Engineer: The target is the membrane-bound lysozyme inhibitor of c-type lysozyme, from Pseudomonadota.

Target sequence: MRQMRQSRARSEGGAALLWALTLVTAGPSVAAAPWPFEGVWDCEVGTFTFTGSDYDSGEAPMPIVDIAPEGDTFTLTFEDDYQLSLAMNPDGTMTWFSPVSGDSFLCRRTP

Starting minibinder: MDVDALSEDEVEEIFRSNPRYRHYYYILLLMRRKQVEDGIAELEAAGEATPESIERVERRVRRRLIRKLRRTLRRLLAQ

Analyst: Nothing here is measured: all structures and effects on binding are a model's predictions.

Engineer: The binder's K68, in helix 3, forms a salt bridge with the target's D103. What does K68G do?

Analyst: Predicted binding is weaker. Glycine keeps no lasting contact with the target, and its flexibility may also loosen the helix.

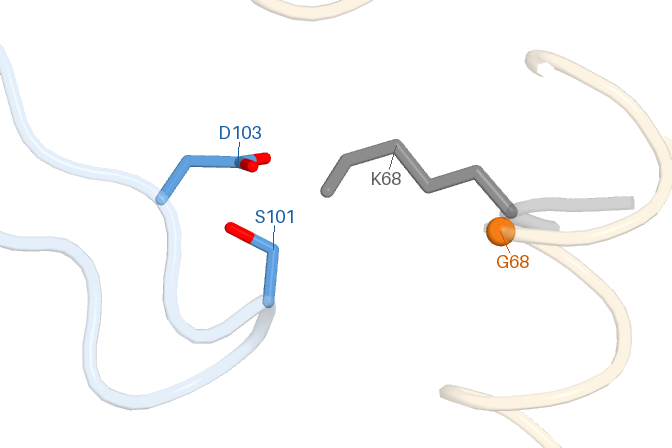
K68G near the target's S101 and D103, with the old side chain gray, the new residue orange and target residues blue. Dashes in these pictures mark polar contacts in a single prediction; a bond that most other predictions lack is treated as absent in the text.

Engineer: In binder helix 2, Y26 lies against the target's S57, G58 and E59, and M31 against V45, D103 and F105. What about Y26F with M31F?

Analyst: This mutant ranks far worse. F26 loses G58, and F31 keeps only V45. A rigid ring may fit less well than flexible methionine, but either mutation could be responsible.

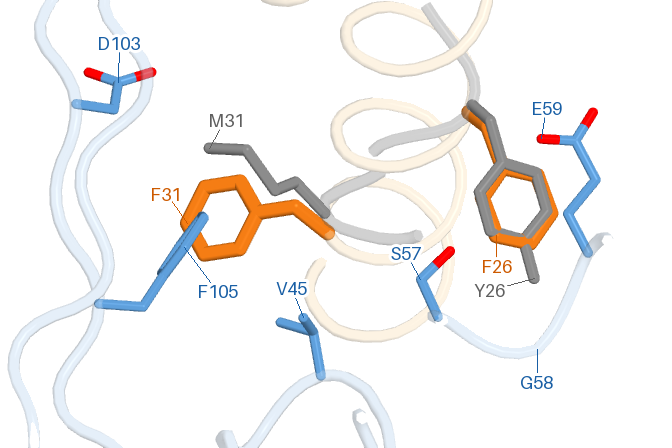
Y26F and M31F with the target's V45, S57, G58, E59, D103 and F105.

Engineer: And Y26H alone, beside that same S57 to E59 loop?

Analyst: It comes out ahead in the prediction and becomes the reference. H26 hydrogen-bonds to the target's S57 backbone and still touches E59. A smaller, polar ring seems to suit this loop.

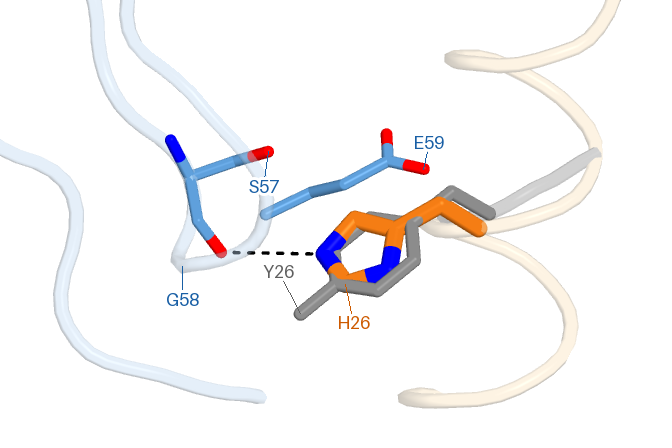
Y26H with the target's S57, G58 and E59.

Engineer: Also in helix 2, I27 rests on the target's F48, W96 and F105, while E37 has no stable target contact. How do I27L and E37R fare?

Analyst: They are predicted to bind much more weakly. L27 keeps F48 and W96 but loses F105, and R37 finds no partner. The aromatic patch may be less well filled, though the pair doesn't establish that.

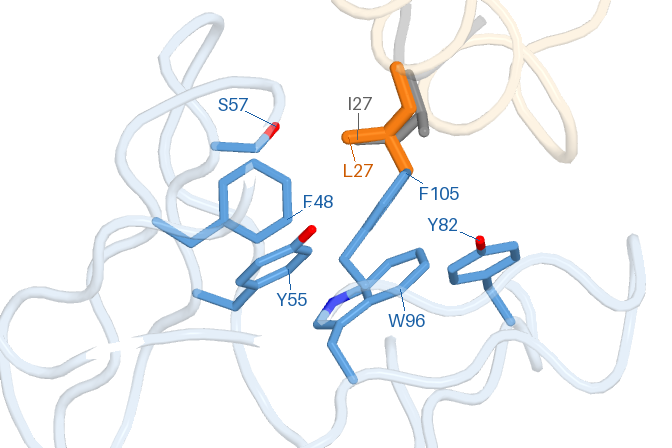
I27L with the target's F48, W96 and F105.

Engineer: Suppose I27L comes with K68F, changing the residues that meet the aromatic patch and D103?

Analyst: That mutant is far less likely to bind, by the model. It cannot be placed reliably on the target, so there are no contacts to interpret. Phenylalanine cannot form a salt bridge, which may contribute.

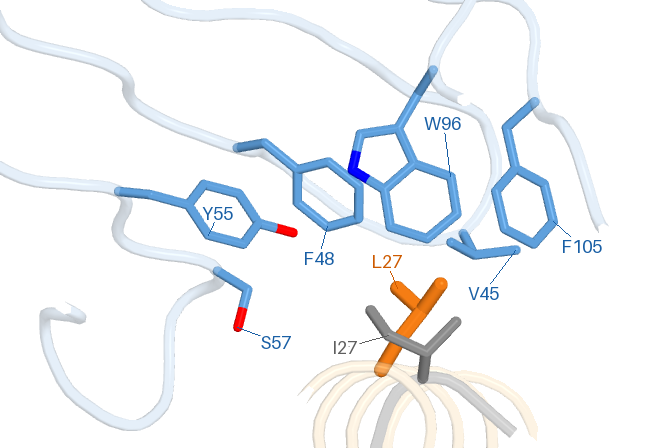
I27L with the target's F48, W96 and F105.

Engineer: Binder M31 touches V45, D103 and F105, and T72, in helix 3, grazes the target's V100 and S101. What of M31N with T72V?

Analyst: Predicted binding is much weaker. N31 retains V45 and F105 but not D103, and V72 only brushes V100. A short, polar amide may suit those hydrophobic neighbors poorly, although its effect isn't isolated.

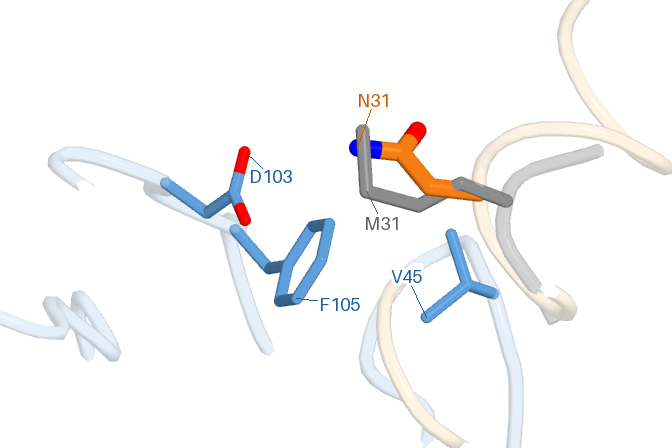
M31N with the target's V45, D103 and F105.

Engineer: H23, in helix 2, sits against the target's Y55, M62 and Y82, hydrogen-bonding to both tyrosines. What happens with H23L?

Analyst: It ranks worse. Leucine keeps those neighbors and reaches L84, and binder Y24 gains Y82. But the hydrogen bonds disappear, as does binder R22's salt bridge with the target's E59. Extra hydrophobic contact apparently doesn't repay the polar losses.

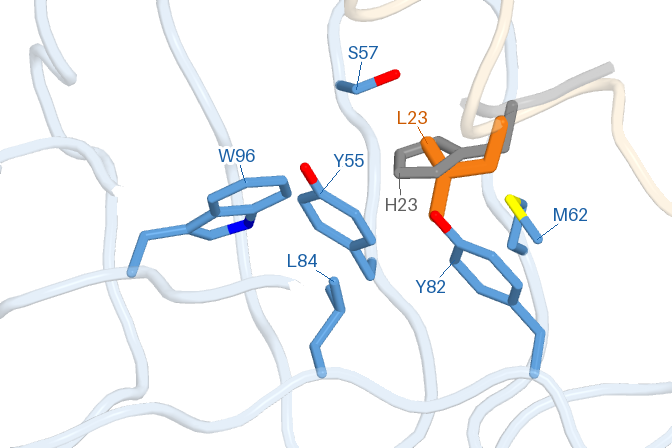
H23L with the target's Y55, M62, Y82 and L84.

Engineer: Binder loop residue R20 hydrogen-bonds to the target's D80 backbone. What if R20H accompanies H23Y at the tyrosine site?

Analyst: The pair falls far behind in the prediction. H20 preserves the backbone bond, whereas Y23 touches M62 and Y82 without histidine's hydrogen bonds. That echoes H23L and makes position 23 the likelier cause, without proving it.

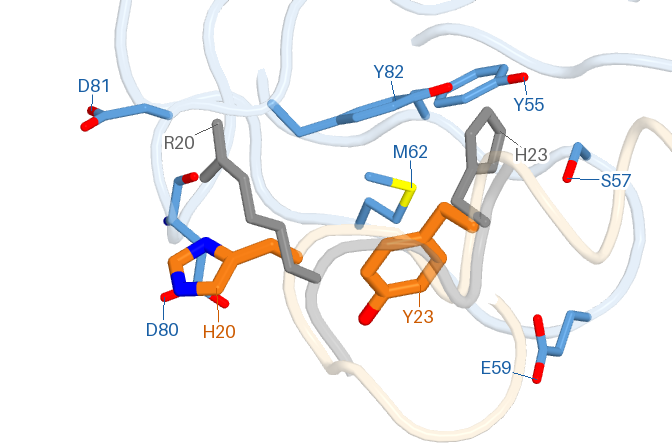
R20H and H23Y with the target's Y55, M62, D80 and Y82.

Engineer: What about I27L by itself, where isoleucine meets F48, W96 and F105?

Analyst: It is predicted to bind far more weakly. L27 again misses F105, and binder M31 loses D103. In this background, moving the side chain's branch point is costly on its own, probably through a poorer fit.

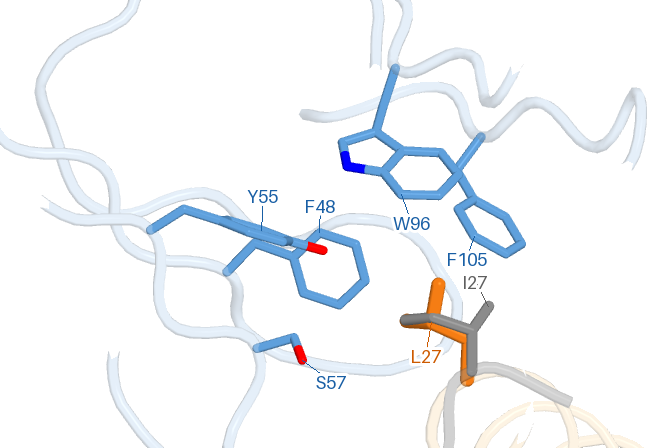
I27L with the target's F48, W96 and F105.

Engineer: Y24, in helix 2, contacts the target's V100 and S101. What does Y24H do together with I27L at the aromatic patch?

Analyst: This mutant ranks better, and both mutations enter the reference. H24 touches Y82 and V100, L27 only W96, and binder H26 gains G58. Since I27L alone does badly, Y24H makes the difference here, perhaps because a smaller ring lets the helix settle differently.

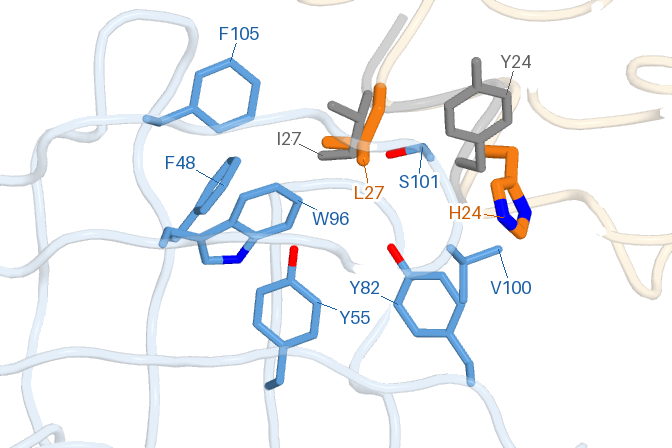
Y24H and I27L with the target's Y82, W96, V100 and F105.

Engineer: Binder K68 still pairs with D103. How does K68R compare?

Analyst: Predicted binding is much weaker. The salt bridge survives, but other contacts move: H24 trades Y82 for S101, H26 loses contact with S57 and G58, L27 gains F48, and M31 gains V45. That rearrangement of helix 2 may be the cost.

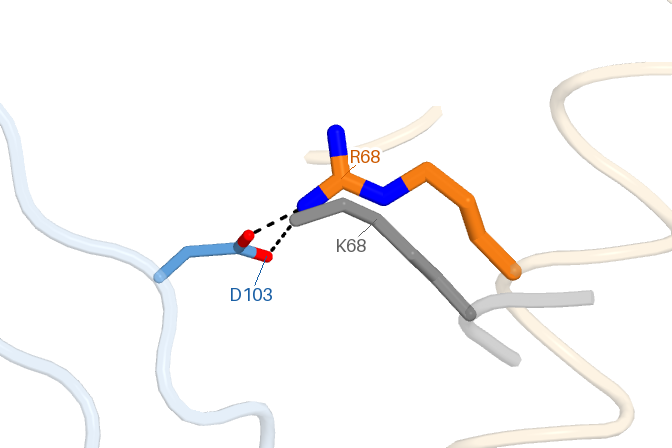
K68R with the target's D103.

Engineer: L28, in helix 2, has no persistent target contact. What if L28F joins K68R at the D103 bridge?

Analyst: The mutant comes out far ahead in the prediction, and both mutations are carried forward. R68 keeps the bridge, binder R75 settles against the target's V100, and F28 makes no lasting target contact either. The comparison with K68R alone credits L28F in this background. Interface contacts hardly explain it, though F28 might steady the binder's own helices.

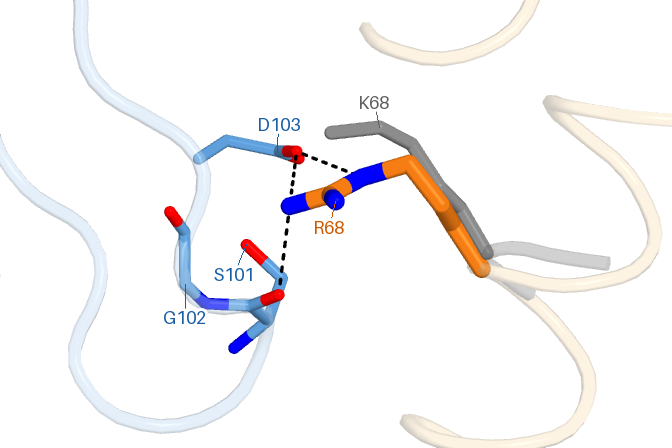
K68R with the target's S101, G102 and D103.

Engineer: Binder L27 now touches just W96. What does reverting with L27I do?

Analyst: It ranks about the same, so leucine stays. I27 adds F105 and H24 gains V100, while H26 loses G58. Isoleucine's earlier advantage evidently depends on the surrounding residues.

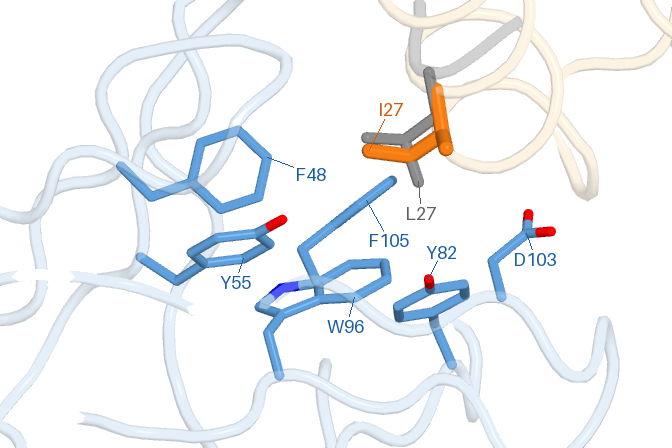
L27I with the target's W96 and F105.

Engineer: And R68S, replacing the arginine that bridges to D103?

Analyst: Predicted binding is essentially unchanged, and the reference keeps arginine. S68 only skims S101 and D103, while binder T72 gains V100. The bridge seems dispensable in this background.

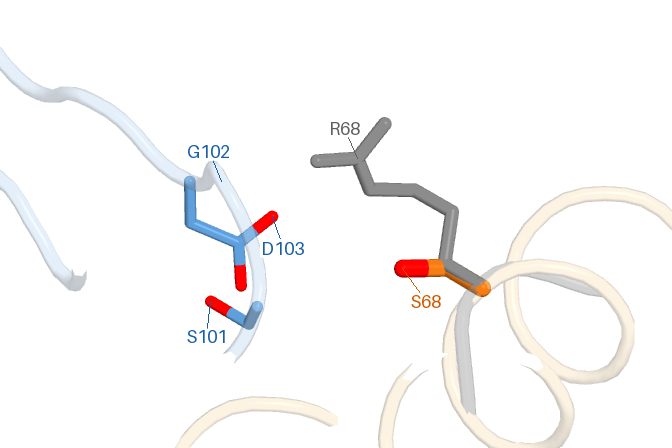
R68S with the target's S101, G102 and D103.

Engineer: L30, in helix 2, covers the target's V45 and F48. R75, in helix 3, touches V100 and hydrogen-bonds to its backbone. What about L30S with R75D?

Analyst: They are much less likely to bind, by the model. The binder shifts, S30 bonds to the S57 backbone, and D75 loses hold of the target. H23 and H26 lose their bonds to Y55 and the S57 backbone, despite some new contacts elsewhere. Both mutations remove plausible anchors, so neither can be singled out.

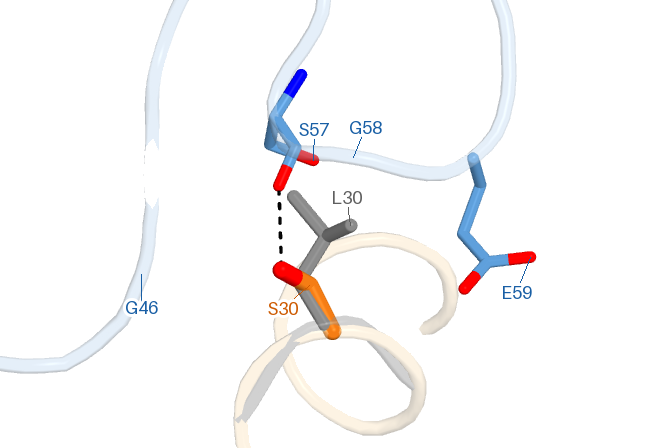
L30S, with the old binder laid onto the new pose, near the target's G46, S57, G58 and E59.

Engineer: Binder H26 lies along S57, G58 and E59, hydrogen-bonding to S57's backbone and side chain. What does H26K do?

Analyst: It ranks worse. Lysine keeps only E59 and forms no salt bridge with it. A nearby opposite charge seems a poor substitute for histidine's hydrogen bonds.

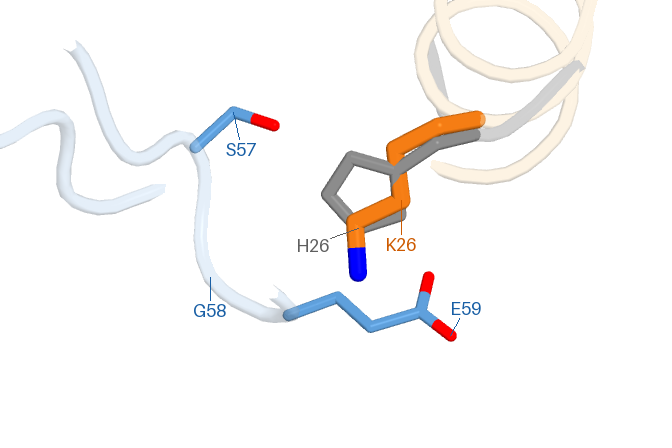
H26K with the target's S57, G58 and E59.

Engineer: How about L30Y, where leucine meets V45 and F48?

Analyst: It is predicted to bind much more weakly. Y30 touches the target's V45 and G46 but leaves F48, which binder L27 picks up. The ring is probably too bulky for leucine's place.

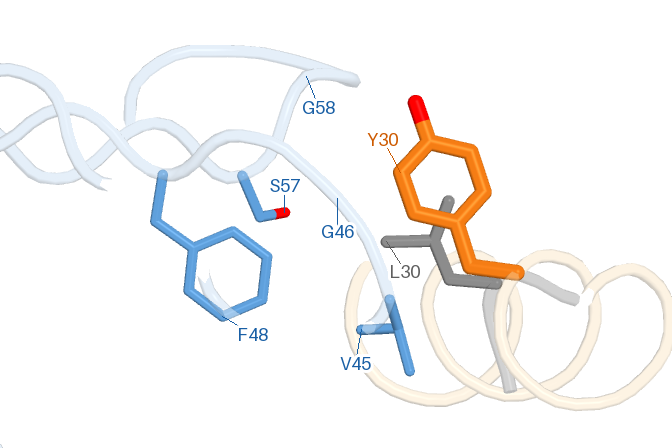
L30Y with the target's V45, G46 and F48.

Engineer: Binder R68 pairs with D103, and the terminal Q79 brushes V100. What of R68Y with Q79F?

Analyst: The mutant lands far behind in the prediction. Y68 leans on S101 and D103, F79 has no stable target contact, and M31 loses D103. Since serine is tolerated at 68, the missing bridge is unlikely to be the whole reason. Either new ring could be at fault.

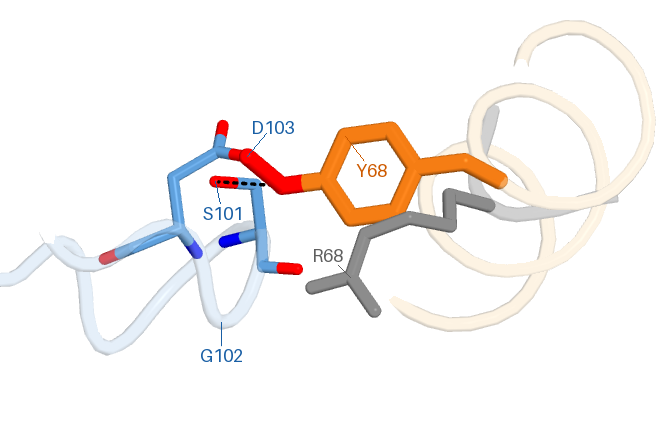
R68Y with the target's S101, G102 and D103.

Engineer: R22, in helix 2, rests against the target's E59. What does R22I do?

Analyst: Predicted binding is far weaker. I22 contacts M62 instead, H26 loses G58 and its bond to the S57 side chain, and R75 loses its packing against V100. Arginine's reach and charge may help align the helix beside this acidic loop.

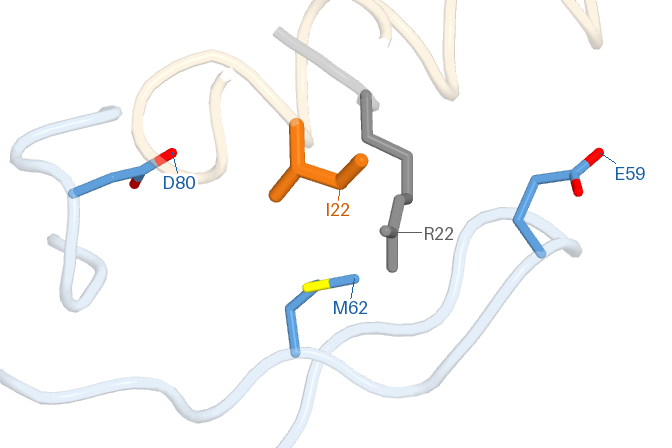
R22I with the target's E59, M62 and D80.

Engineer: Which design is best overall?

Analyst: The one carrying Y24H, Y26H, I27L, L28F and K68R. It ranks far better than the start, with a confidently predicted interface.

Final sequence: MDVDALSEDEVEEIFRSNPRYRHHYHLFLLMRRKQVEDGIAELEAAGEATPESIERVERRVRRRLIRRLRRTLRRLLAQ

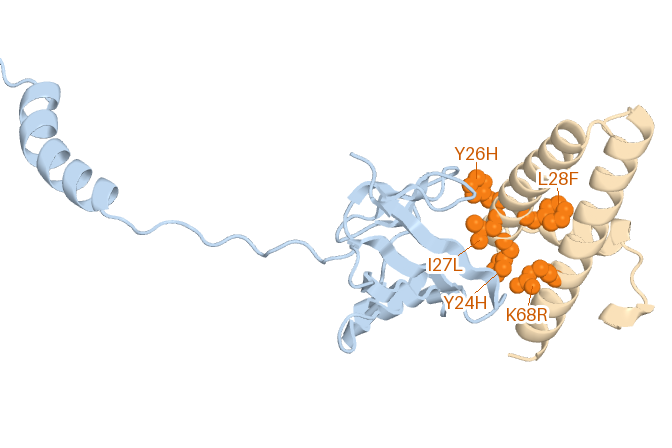
The whole final complex, with the target pale blue, the binder pale orange and side chains that differ from the start as orange spheres.

Engineer: What does this target want from a binder?

Analyst: The predictions favor a helix 2 that combines polar and hydrophobic contacts. On the polar side, they favor R22 beside the target's E59, H23 bonding to Y55, H24 against Y82, and H26 bonding to S57. On the hydrophobic side, they favor leucine or isoleucine at 27 against W96, depending on its neighbors, and L30 over V45 and F48. M31 meets D103 and F105, though it is only ever changed in pairs. F28 helps alongside R68 without a lasting target contact.

In helix 3, R75 and L76 hold the target's V100. R68 pairs with D103, but serine does about as well in the final background.

The predictions argue against trading the polar residues at 22 and 23 for hydrophobic ones, and against lysine at 26, tyrosine at 30 and glycine at 68. They also warn against assuming that a conservative swap is harmless: I27L and K68R each rank far worse alone, yet both belong to the best design.